# Side-chain recognition between a minibinder and MinC

A tyrosine sits just past the end of a β-strand in MinC, the bacterial septum site-determining protein, studied here in a sequence from Pseudomonadota. Its ring offers a flat surface for packing and its hydroxyl can form hydrogen bonds. Nearby lie a histidine, an asparagine and several aliphatic side chains.

Target sequence: MVLAMVNMGAEVVADGNIHVYAPLRGKAMAGASGNTQARIFSLCLEPELISIAGVYRTSENPLAKNIQGKPAQVRLSDDGQEKLLFEALNA

Starting minibinder, 91 residues: SREFRAFLRSVGRVLAAYEDPNGRAAVYLVRDEEGNPAIVVFLRDPETGRTDVVVRPYTEEELRELFDSGLSDEEIARLFAERARAEIAAQ

Folding the sequences together gives this model.
């Protein structure tokens, strides 16, 4: 069945923020119109792809153990380096 | 966005789309890959024009209680959108 092959977090796109109060296993693309201040939140961050304003990271590069599968938020660095920052929420 | 909304209609249905003093909202009832119901809310900020996406799972029982309540689809959708606004404001 098509629904079994696709989940809620498979492909989520927004020109603003994305908040997923569930596991995020697919692709999430926030700030799609170029908004570098957009953020992505998930209760269980296990993404195939994360993007903010065109800066992206794929599952080819594993997330740190304190981030993978845990509550986390994602933002761009403020220092002009165009770097995705993954921040654990709740220790 | 246009492709993401089309996807949501293919795996779920629109409960309502409306505009009020808090901005524009669109609310979809969908199911994830495991068959669990979830609500996807699009919230358009009236000042910036940017749209946030909020995804939250619900149980079958929670949905049944709401849909059996005598409320219209739009009234139910407004409850979901107000909850989404409150949850992201609390973050």
């Amino acid at each position: 069945m098509v629904l079994a092959m696709v989940n809620m977090g498979a492909e989520v796109v927004a020109d603003g923020n994305i908040h997923v109060y569930a596991p995020l296993r697919g692709k999430a693309m926030a700030g799609a119109s170029g908004n570098t201040q957009a953020r992505i939140f998930s209760l269980c961050l296990e993404p195939e792809l994360i993007s903010i304003a065109g800066v992206y990271r794929t599952s080819e590069n594993p997330l740190a153990k304190n981030i993978q599968g845990k509550p986390a938020q994602v933002r761009l660095s403020d220092d002009g380096q165009e770097k995705l920052l993954f921040e654990a929420l709740n220790a | 966005s246009r492709e993401f909304r089309a996807f949501l209609r293919s795996v779920g249905r629109v409960l309502a789309a409306y505009e009020d003093p808090n901005g524009r909202a669109a609310v979809y009832l969908v199911r994830d890959e495991e068959g669990n119901p979830a609500i996807v809310v699009f919230l358009r900020d009236p000042e910036t024009g940017r749209t946030d996406v909020v995804v939250r799972p619900y149980t079958e029982e929670e949905l049944r209680e709401l849909f059996d309540s005598g409320l219209s689809d739009e009234e139910i959708a407004r409850l979901f959108a107000e909850r989404a606004r409150a949850e992201i404001a609390a973050q």

The structures and binding effects described here were all predicted by computation, and none was measured.

In the starting model, the binder's fifth strand paired with the target backbone between Gly16 and that tyrosine, Tyr21. The binder's second helix and C-terminus lay alongside. Each round tested one or two binder mutations against the baseline, meaning the best design up to that point.

## Round 1: I88L

The mutation I88L, in the binder's second helix, came out far behind in the prediction and was dropped. Ile88 had rested against target His19, whereas the leucine variant could not be placed reliably on MinC. The two side chains are isomers, which suggests that shape mattered here beyond hydrophobic bulk.

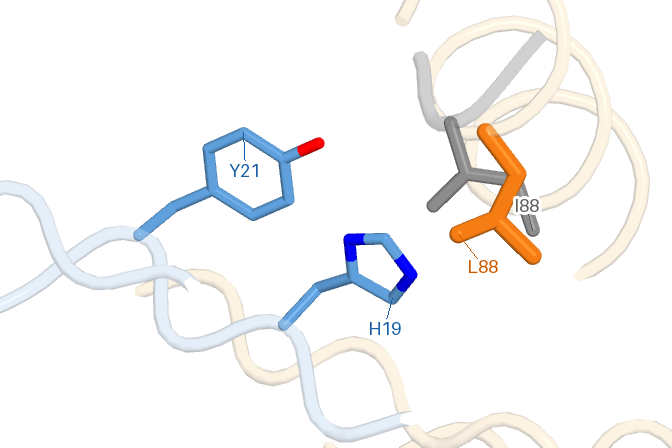
I88L overlaid on the earlier pose, with the old side chain in gray, the new one in orange, and target His19 and Tyr21 in blue. In every panel, a dashed line is a polar contact in that particular model; a bond that most other predictions lack is treated as absent in the text.

## Round 2: V53L

With V53L, in the fifth strand, the design came out far ahead in the prediction and became the baseline. Both residues formed backbone hydrogen bonds with target Asn17 and His19. Valine had touched target Val12 and Ala14, while leucine reached Val12 and Ile18. The binder shifted, and its Phe4 left target Val12. The longer side chain probably fitted this hydrophobic patch better in the design as it then stood.

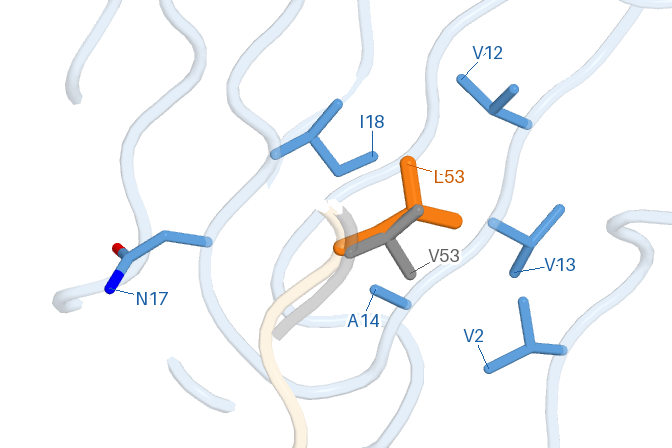
V53L beside target Val12, Ala14, Asn17 and Ile18.

## Round 3: D32Y and D52T

Together, D32Y and D52T fell far behind in the prediction, and neither was kept. In the third strand, Asp32 had lain against target Met8, but tyrosine only grazed Met5. In the fifth, Thr52 still hydrogen-bonded to target Asn17 but lacked the aspartate's additional bond to that residue's backbone. The pose moved and neighbouring bonds rearranged. The lost bond may have contributed, although the mutations were not tested separately.

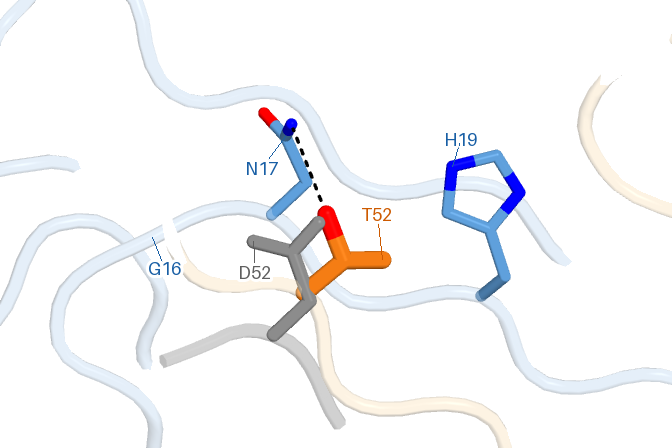
D52T with target Gly16, Asn17 and His19.

## Round 4: V55I

V55I came out behind in the prediction, so the baseline stood. Isoleucine preserved the fifth strand's backbone bonds to target His19 and Tyr21 and the contact with Val20. It lost valine's contact with target Met8 as the binder shifted, so the added carbon gained no new partner.

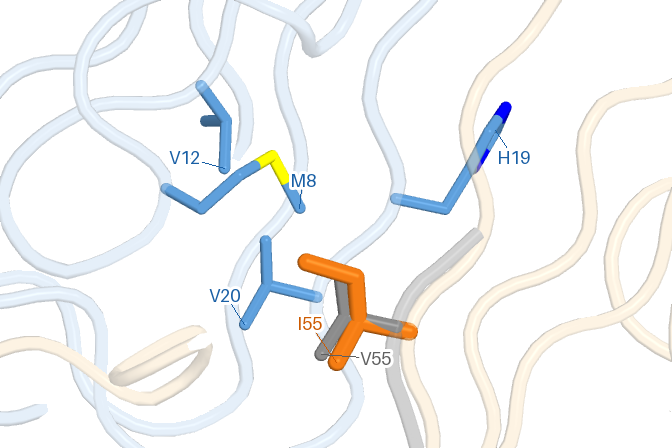
V55I among target Met8, Val12, His19 and Val20.

## Round 5: T51N

The prediction put T51N behind the baseline, and threonine stayed. This fifth-strand position bonded to target Asp15 and Gly16 with either residue. However, the pose changed and binder Val30 parted from target Met8. Threonine's β-branch favors an extended backbone, so asparagine may have supported the strand less well.

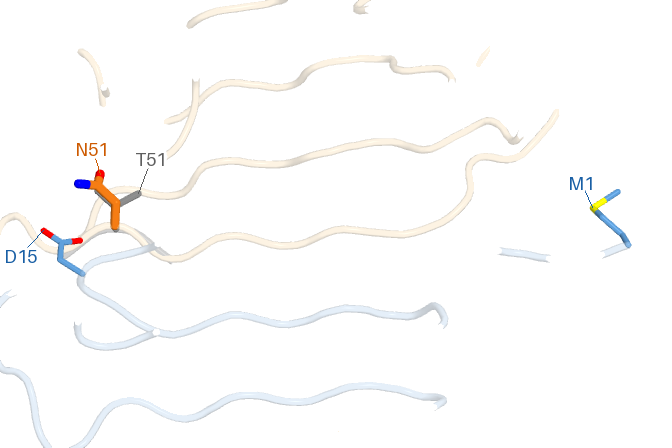
T51N near target Met1 and Asp15.

## Round 6: V54H

V54H, also in the fifth strand, finished behind in the prediction and was set aside. Valine had contacted the rings of both target His19 and Tyr21, while histidine retained only Tyr21. A compact, nonpolar side chain apparently suited this pair of rings better than a larger, polar one.

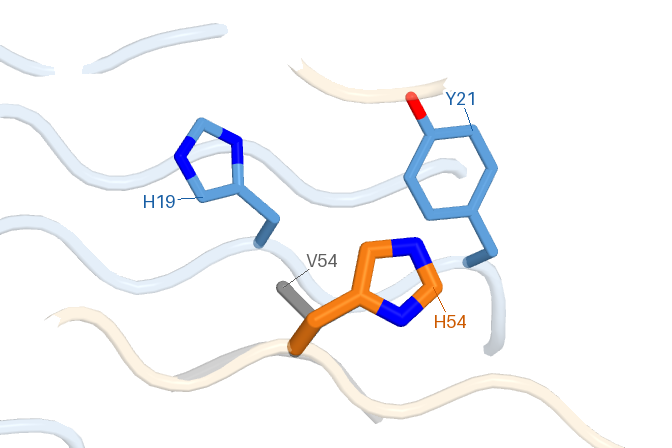
V54H alongside target His19 and Tyr21.

## Round 7: Q91A

Shortening the binder's last residue with Q91A left the design far behind in the prediction, and glutamine was retained. Gln91 had hydrogen-bonded to target His19 and Tyr21 and leaned on Phe41. Alanine, with neither the reach nor the amide, made no lasting contact. In the shifted pose binder Phe7 met target Glu11, evidently too little to compensate.

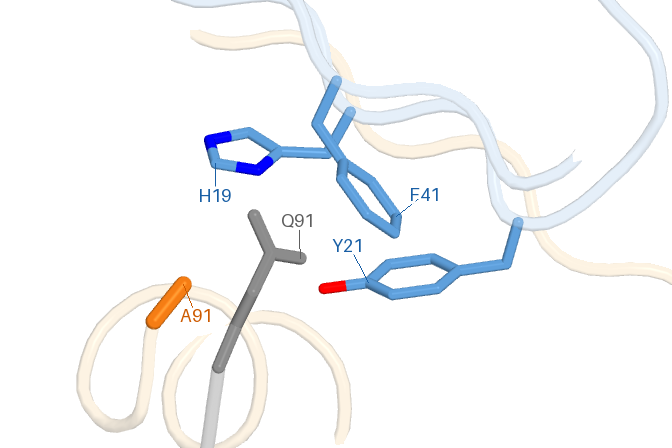
Q91A with target His19, Tyr21 and Phe41.

## Round 8: I39A and L53V

The pair I39A and L53V came out far behind in the prediction and was discarded. Position 39, in the fourth strand, had no persistent target contact before or after. The binder adopted a different pose, in which residue 53 gave up target Val12, Ile18 and its strand pairing and lay against Lys27. Valine had supported that pairing in the starting design, so a disturbance of the binder's own fold by Ala39 may have added to the cost of losing leucine.

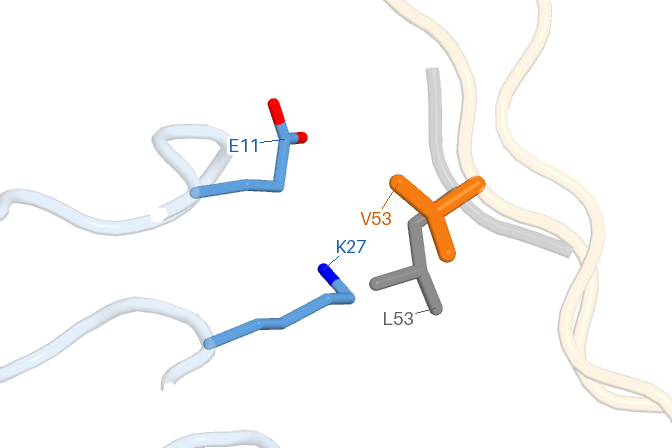
L53V near target Glu11 and Lys27, with the old binder overlaid on the new pose.

## Round 9: A38L

A38L, in the fourth strand, came out about level in the prediction and was not adopted. Alanine had touched target Met8, whereas leucine touched Ala4. As the pose adjusted, binder Phe7 and Ser10 engaged target Val12 and Glu11, but binder Thr51 lost its hydrogen bonds and binder Glu3 approached the like charge of target Asp15. The gains and losses seem to have cancelled.

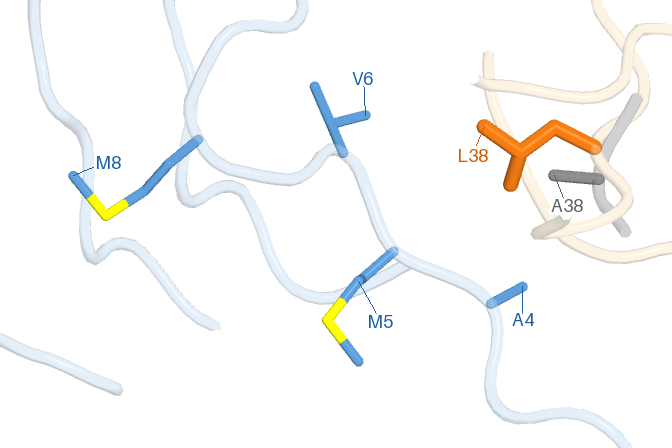
A38L beside target Ala4, Met5, Val6 and Met8.

## Round 10: V55K

V55K landed far behind in the prediction and went no further. Valine had nestled against target Met8 and Val20, and with lysine no dependable binding arrangement emerged. A likely reason is the cost of placing a long, charged side chain in nonpolar surroundings.

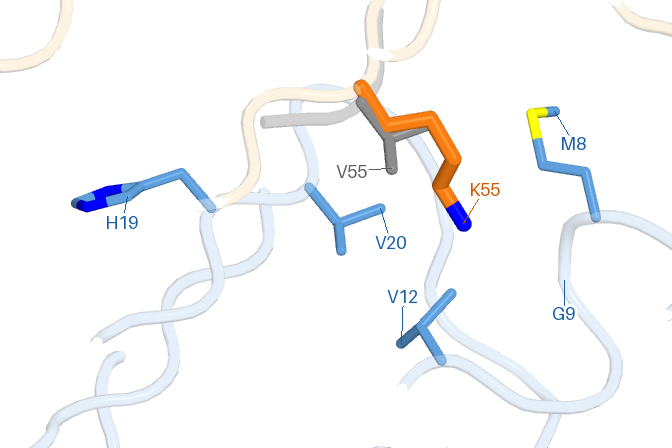
V55K superimposed on the earlier pose, near target Met8, Val12 and Val20.

## Round 11: Q91V

The prediction placed Q91V far behind, leaving the baseline unchanged. Valine merely brushed target Tyr21 in a shifted pose, without glutamine's hydrogen bonds or its contact with target Phe41. Taken with the alanine result, this suggested that the terminal position needed length and a polar tip.

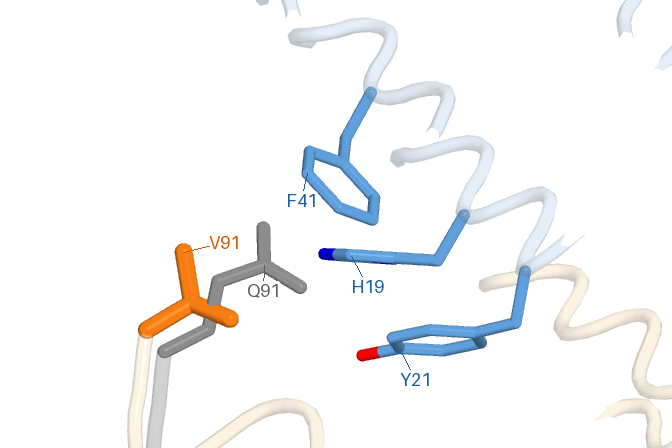
Q91V near target His19, Tyr21 and Phe41.

## Round 12: I88F

I88F came out far behind in the prediction, and isoleucine remained. Where Ile88 had seated the helix against target His19, phenylalanine yielded no trustworthy model of the complex. Since both an isomer and a larger aromatic fared poorly, the position seemed to favor isoleucine's particular shape.

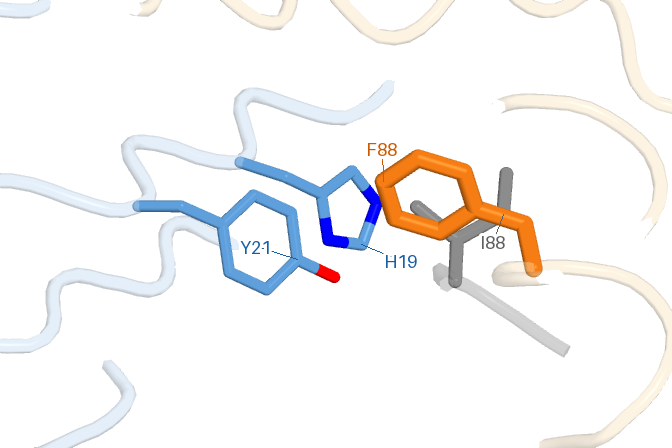
I88F overlaid on the earlier pose, with target His19 and Tyr21.

## Round 13: V55I and E87L

Combining V55I with E87L brought the design out ahead in the prediction, and both entered the baseline. Ile55 again kept its strand pairing and target Val20 while losing Met8. In the second helix, Leu87 lay against target Tyr21 as glutamate had, and added a hydrogen bond to it through the backbone. The binder shifted, bringing its Asp32 onto target Ala4 and its Asn36 onto target Val2 and Leu3.

Because V55I alone had fallen behind the same baseline, the gain pointed to E87L, by itself or in cooperation with Ile55. Leucine is plausibly a better neighbour for an aromatic face than a carboxylate is.

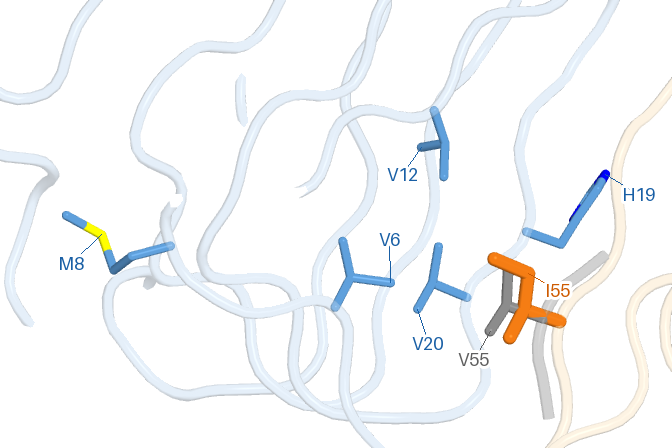
V55I with target Val6, Met8, His19 and Val20.

## Round 14: L53V

This time L53V finished roughly even in the prediction, and leucine was kept. The backbone bonds survived, while the side chain exchanged target Ile18 for Val12. Binder Phe42 gained target Ala4 as binder Asp32 and Asn36 lost contacts with the target's N-terminal loop. Leucine's large advantage in round 2 therefore appeared to depend on the surrounding residues.

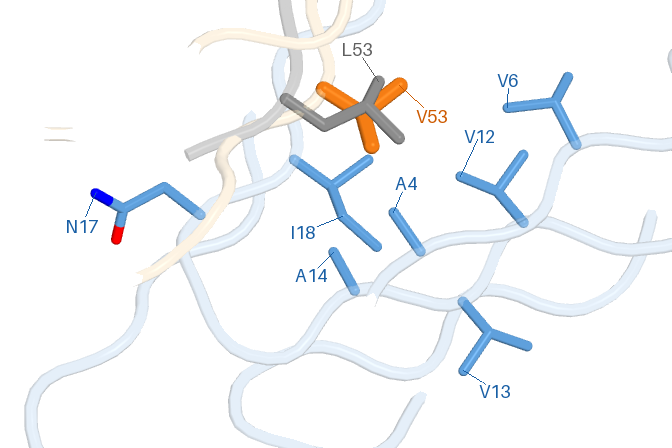
L53V among target Val12, Ala14, Asn17 and Ile18.

## Round 15: T59N

The loop mutation T59N drew about level in the prediction and was not carried forward. Threonine had touched target Met1, and asparagine found no regular partner. That contact, at the very end of the target chain, probably contributed little.

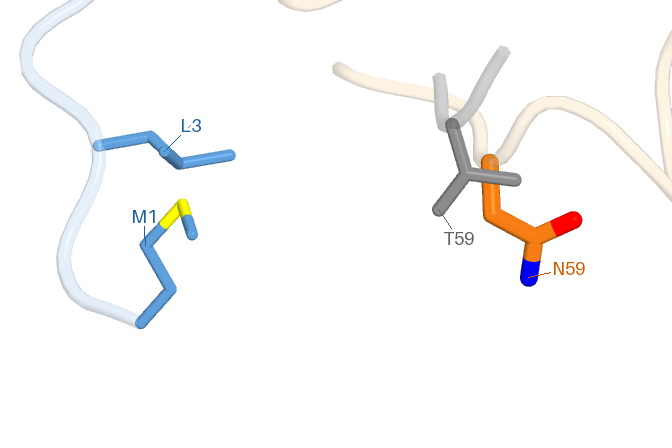
T59N near target Met1 and Leu3.

## Round 16: R56Q

With R56Q, in the fifth strand, the design came out behind in the prediction, so arginine stayed. Glutamine sat more fully against target Tyr21, which arginine had only skimmed. Yet the binder moved, its Asp32 and Asn36 losing contacts along target Val2 to Ala4 while its Phe7 gained Met5. Similar losses had been tolerated in round 14, so the contacts did not fully explain the result.

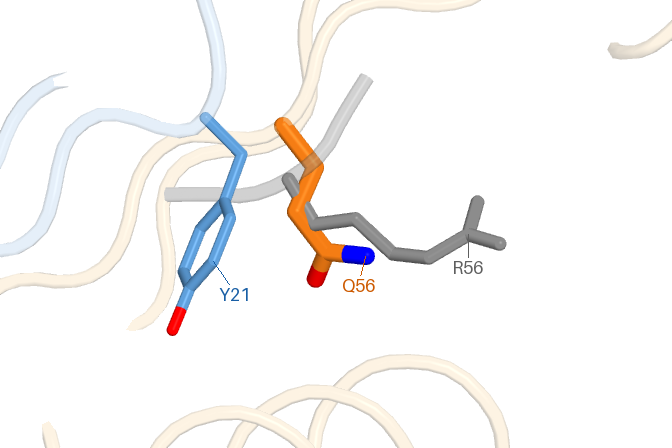
R56Q beside target Tyr21.

## Round 17: N36I

N36I trailed far behind in the prediction and was rejected. From the fourth strand, Asn36 had spanned target Val2, Leu3 and Ala4, but isoleucine scarcely reached Ala4. Although binder Ala38 and Ile55 gained target Met5, binder Leu87 and Ile88 lost their hold on target Tyr21 and His19. This more distant loss at the helix may have been the greater cost.

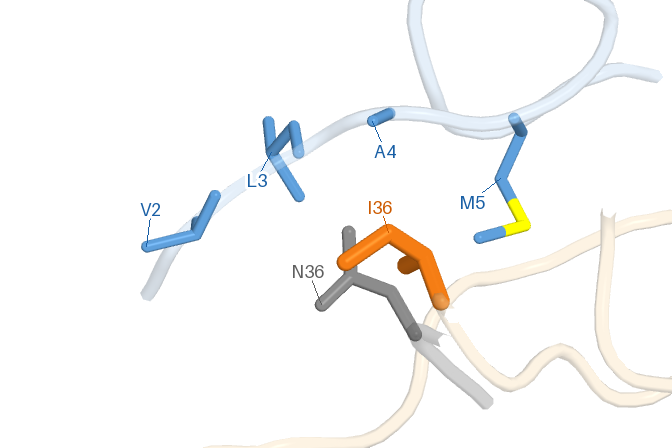
N36I along target Val2, Leu3, Ala4 and Met5.

## Round 18: L53T and L87V

The prediction put L53T with L87V far behind, and both leucines were retained. Thr53 preserved the strand pairing but lost target Ile18. Val87 still touched target Tyr21, without the hydrogen bond. Binder Arg50 also left target Asn35, and binder Thr51 lost its bond to target Asp15. A hydroxyl in a nonpolar patch and valine's low helix propensity are both plausible costs, but their shares could not be separated.

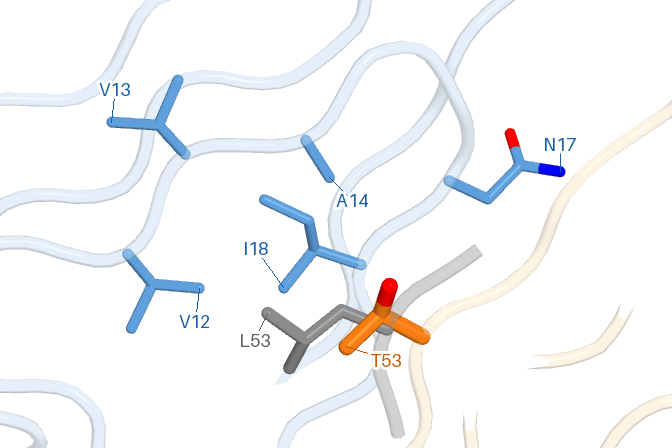
L53T with target Val12, Ala14, Asn17 and Ile18.

## Round 19: P37L

P37L, in the fourth strand, came out ahead in the prediction and joined the baseline. Its own contacts were marginal, with target Ala4 before and Met5 after. Around it, binder Asp32 and Ala38 settled against target Met5, while some packing on target Leu3 and Ala4 was lost. Binder Arg5 also gained a salt bridge with target Asp15. Proline restricts the backbone and lacks an amide hydrogen, so replacing it may have helped indirectly by relaxing the strand.

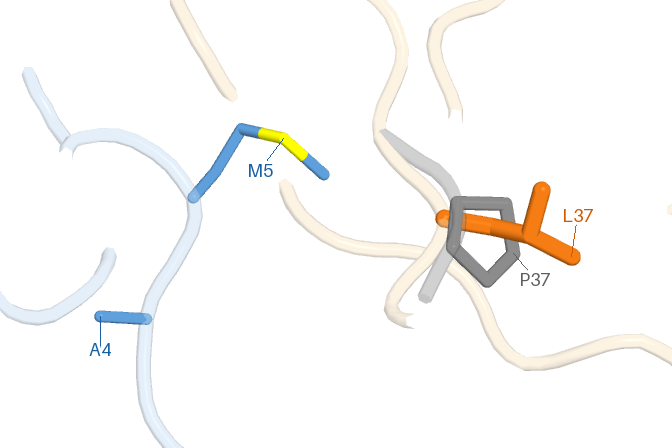
P37L beside target Ala4 and Met5.

## The resulting design

The best design carried P37L, V53L, V55I and E87L, and came out far ahead of the start in the prediction.

Final sequence: SREFRAFLRSVGRVLAAYEDPNGRAAVYLVRDEEGNLAIVVFLRDPETGRTDLVIRPYTEEELRELFDSGLSDEEIARLFAERARALIAAQ

Its interface was modelled with confidence. In addition to the pairing of the fifth strand, binder Arg5, Phe7 and Arg9 formed backbone hydrogen bonds with target Asp15, Val13 and Glu11, respectively. Each arginine also made a salt bridge with its acidic partner.

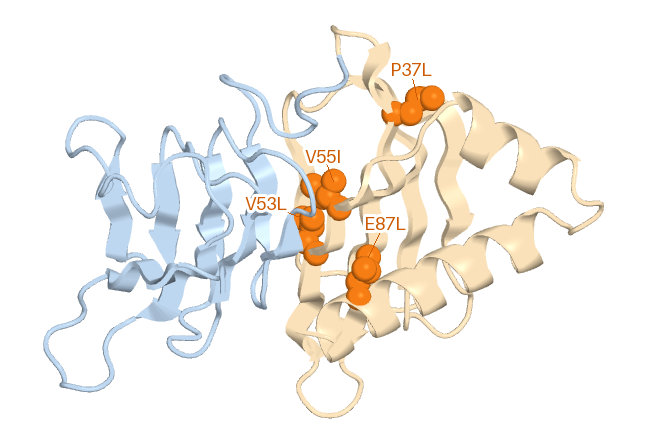
The whole final complex, with the target in pale blue, the binder in pale orange, and side chains that differ from the start as orange spheres.

## What MinC asks of a binder

The predictions favor a strand paired with the target from Gly16 to Tyr21. On the binder, that strand did best with threonine at 51, aspartate at 52 facing target Asn17, and aliphatic residues at 53 to 55. Leucine at 53 matched or beat valine, depending on context, and isoleucine at 55 came out ahead only alongside Leu87. Arginine was preferred to glutamine at 56.

Around target His19 and Tyr21, the predictions favor close aliphatic packing from binder Val54, Leu87 and Ile88, completed by hydrogen bonds from the long amide side chain of Gln91. Near the target's N-terminal loop, they favor asparagine at binder position 36 and leucine over proline at 37. Binder positions 38 and 59 tolerated the substitutions tried.

The changes to avoid, by the same predictions, are lysine at 55, histidine at 54, asparagine at 51, isoleucine at 36, leucine or phenylalanine at 88, and a short nonpolar residue at 91. Added hydrophobicity was no guarantee of better predicted binding, and each side chain had to be judged by its shape and its effect on the rest of the interface.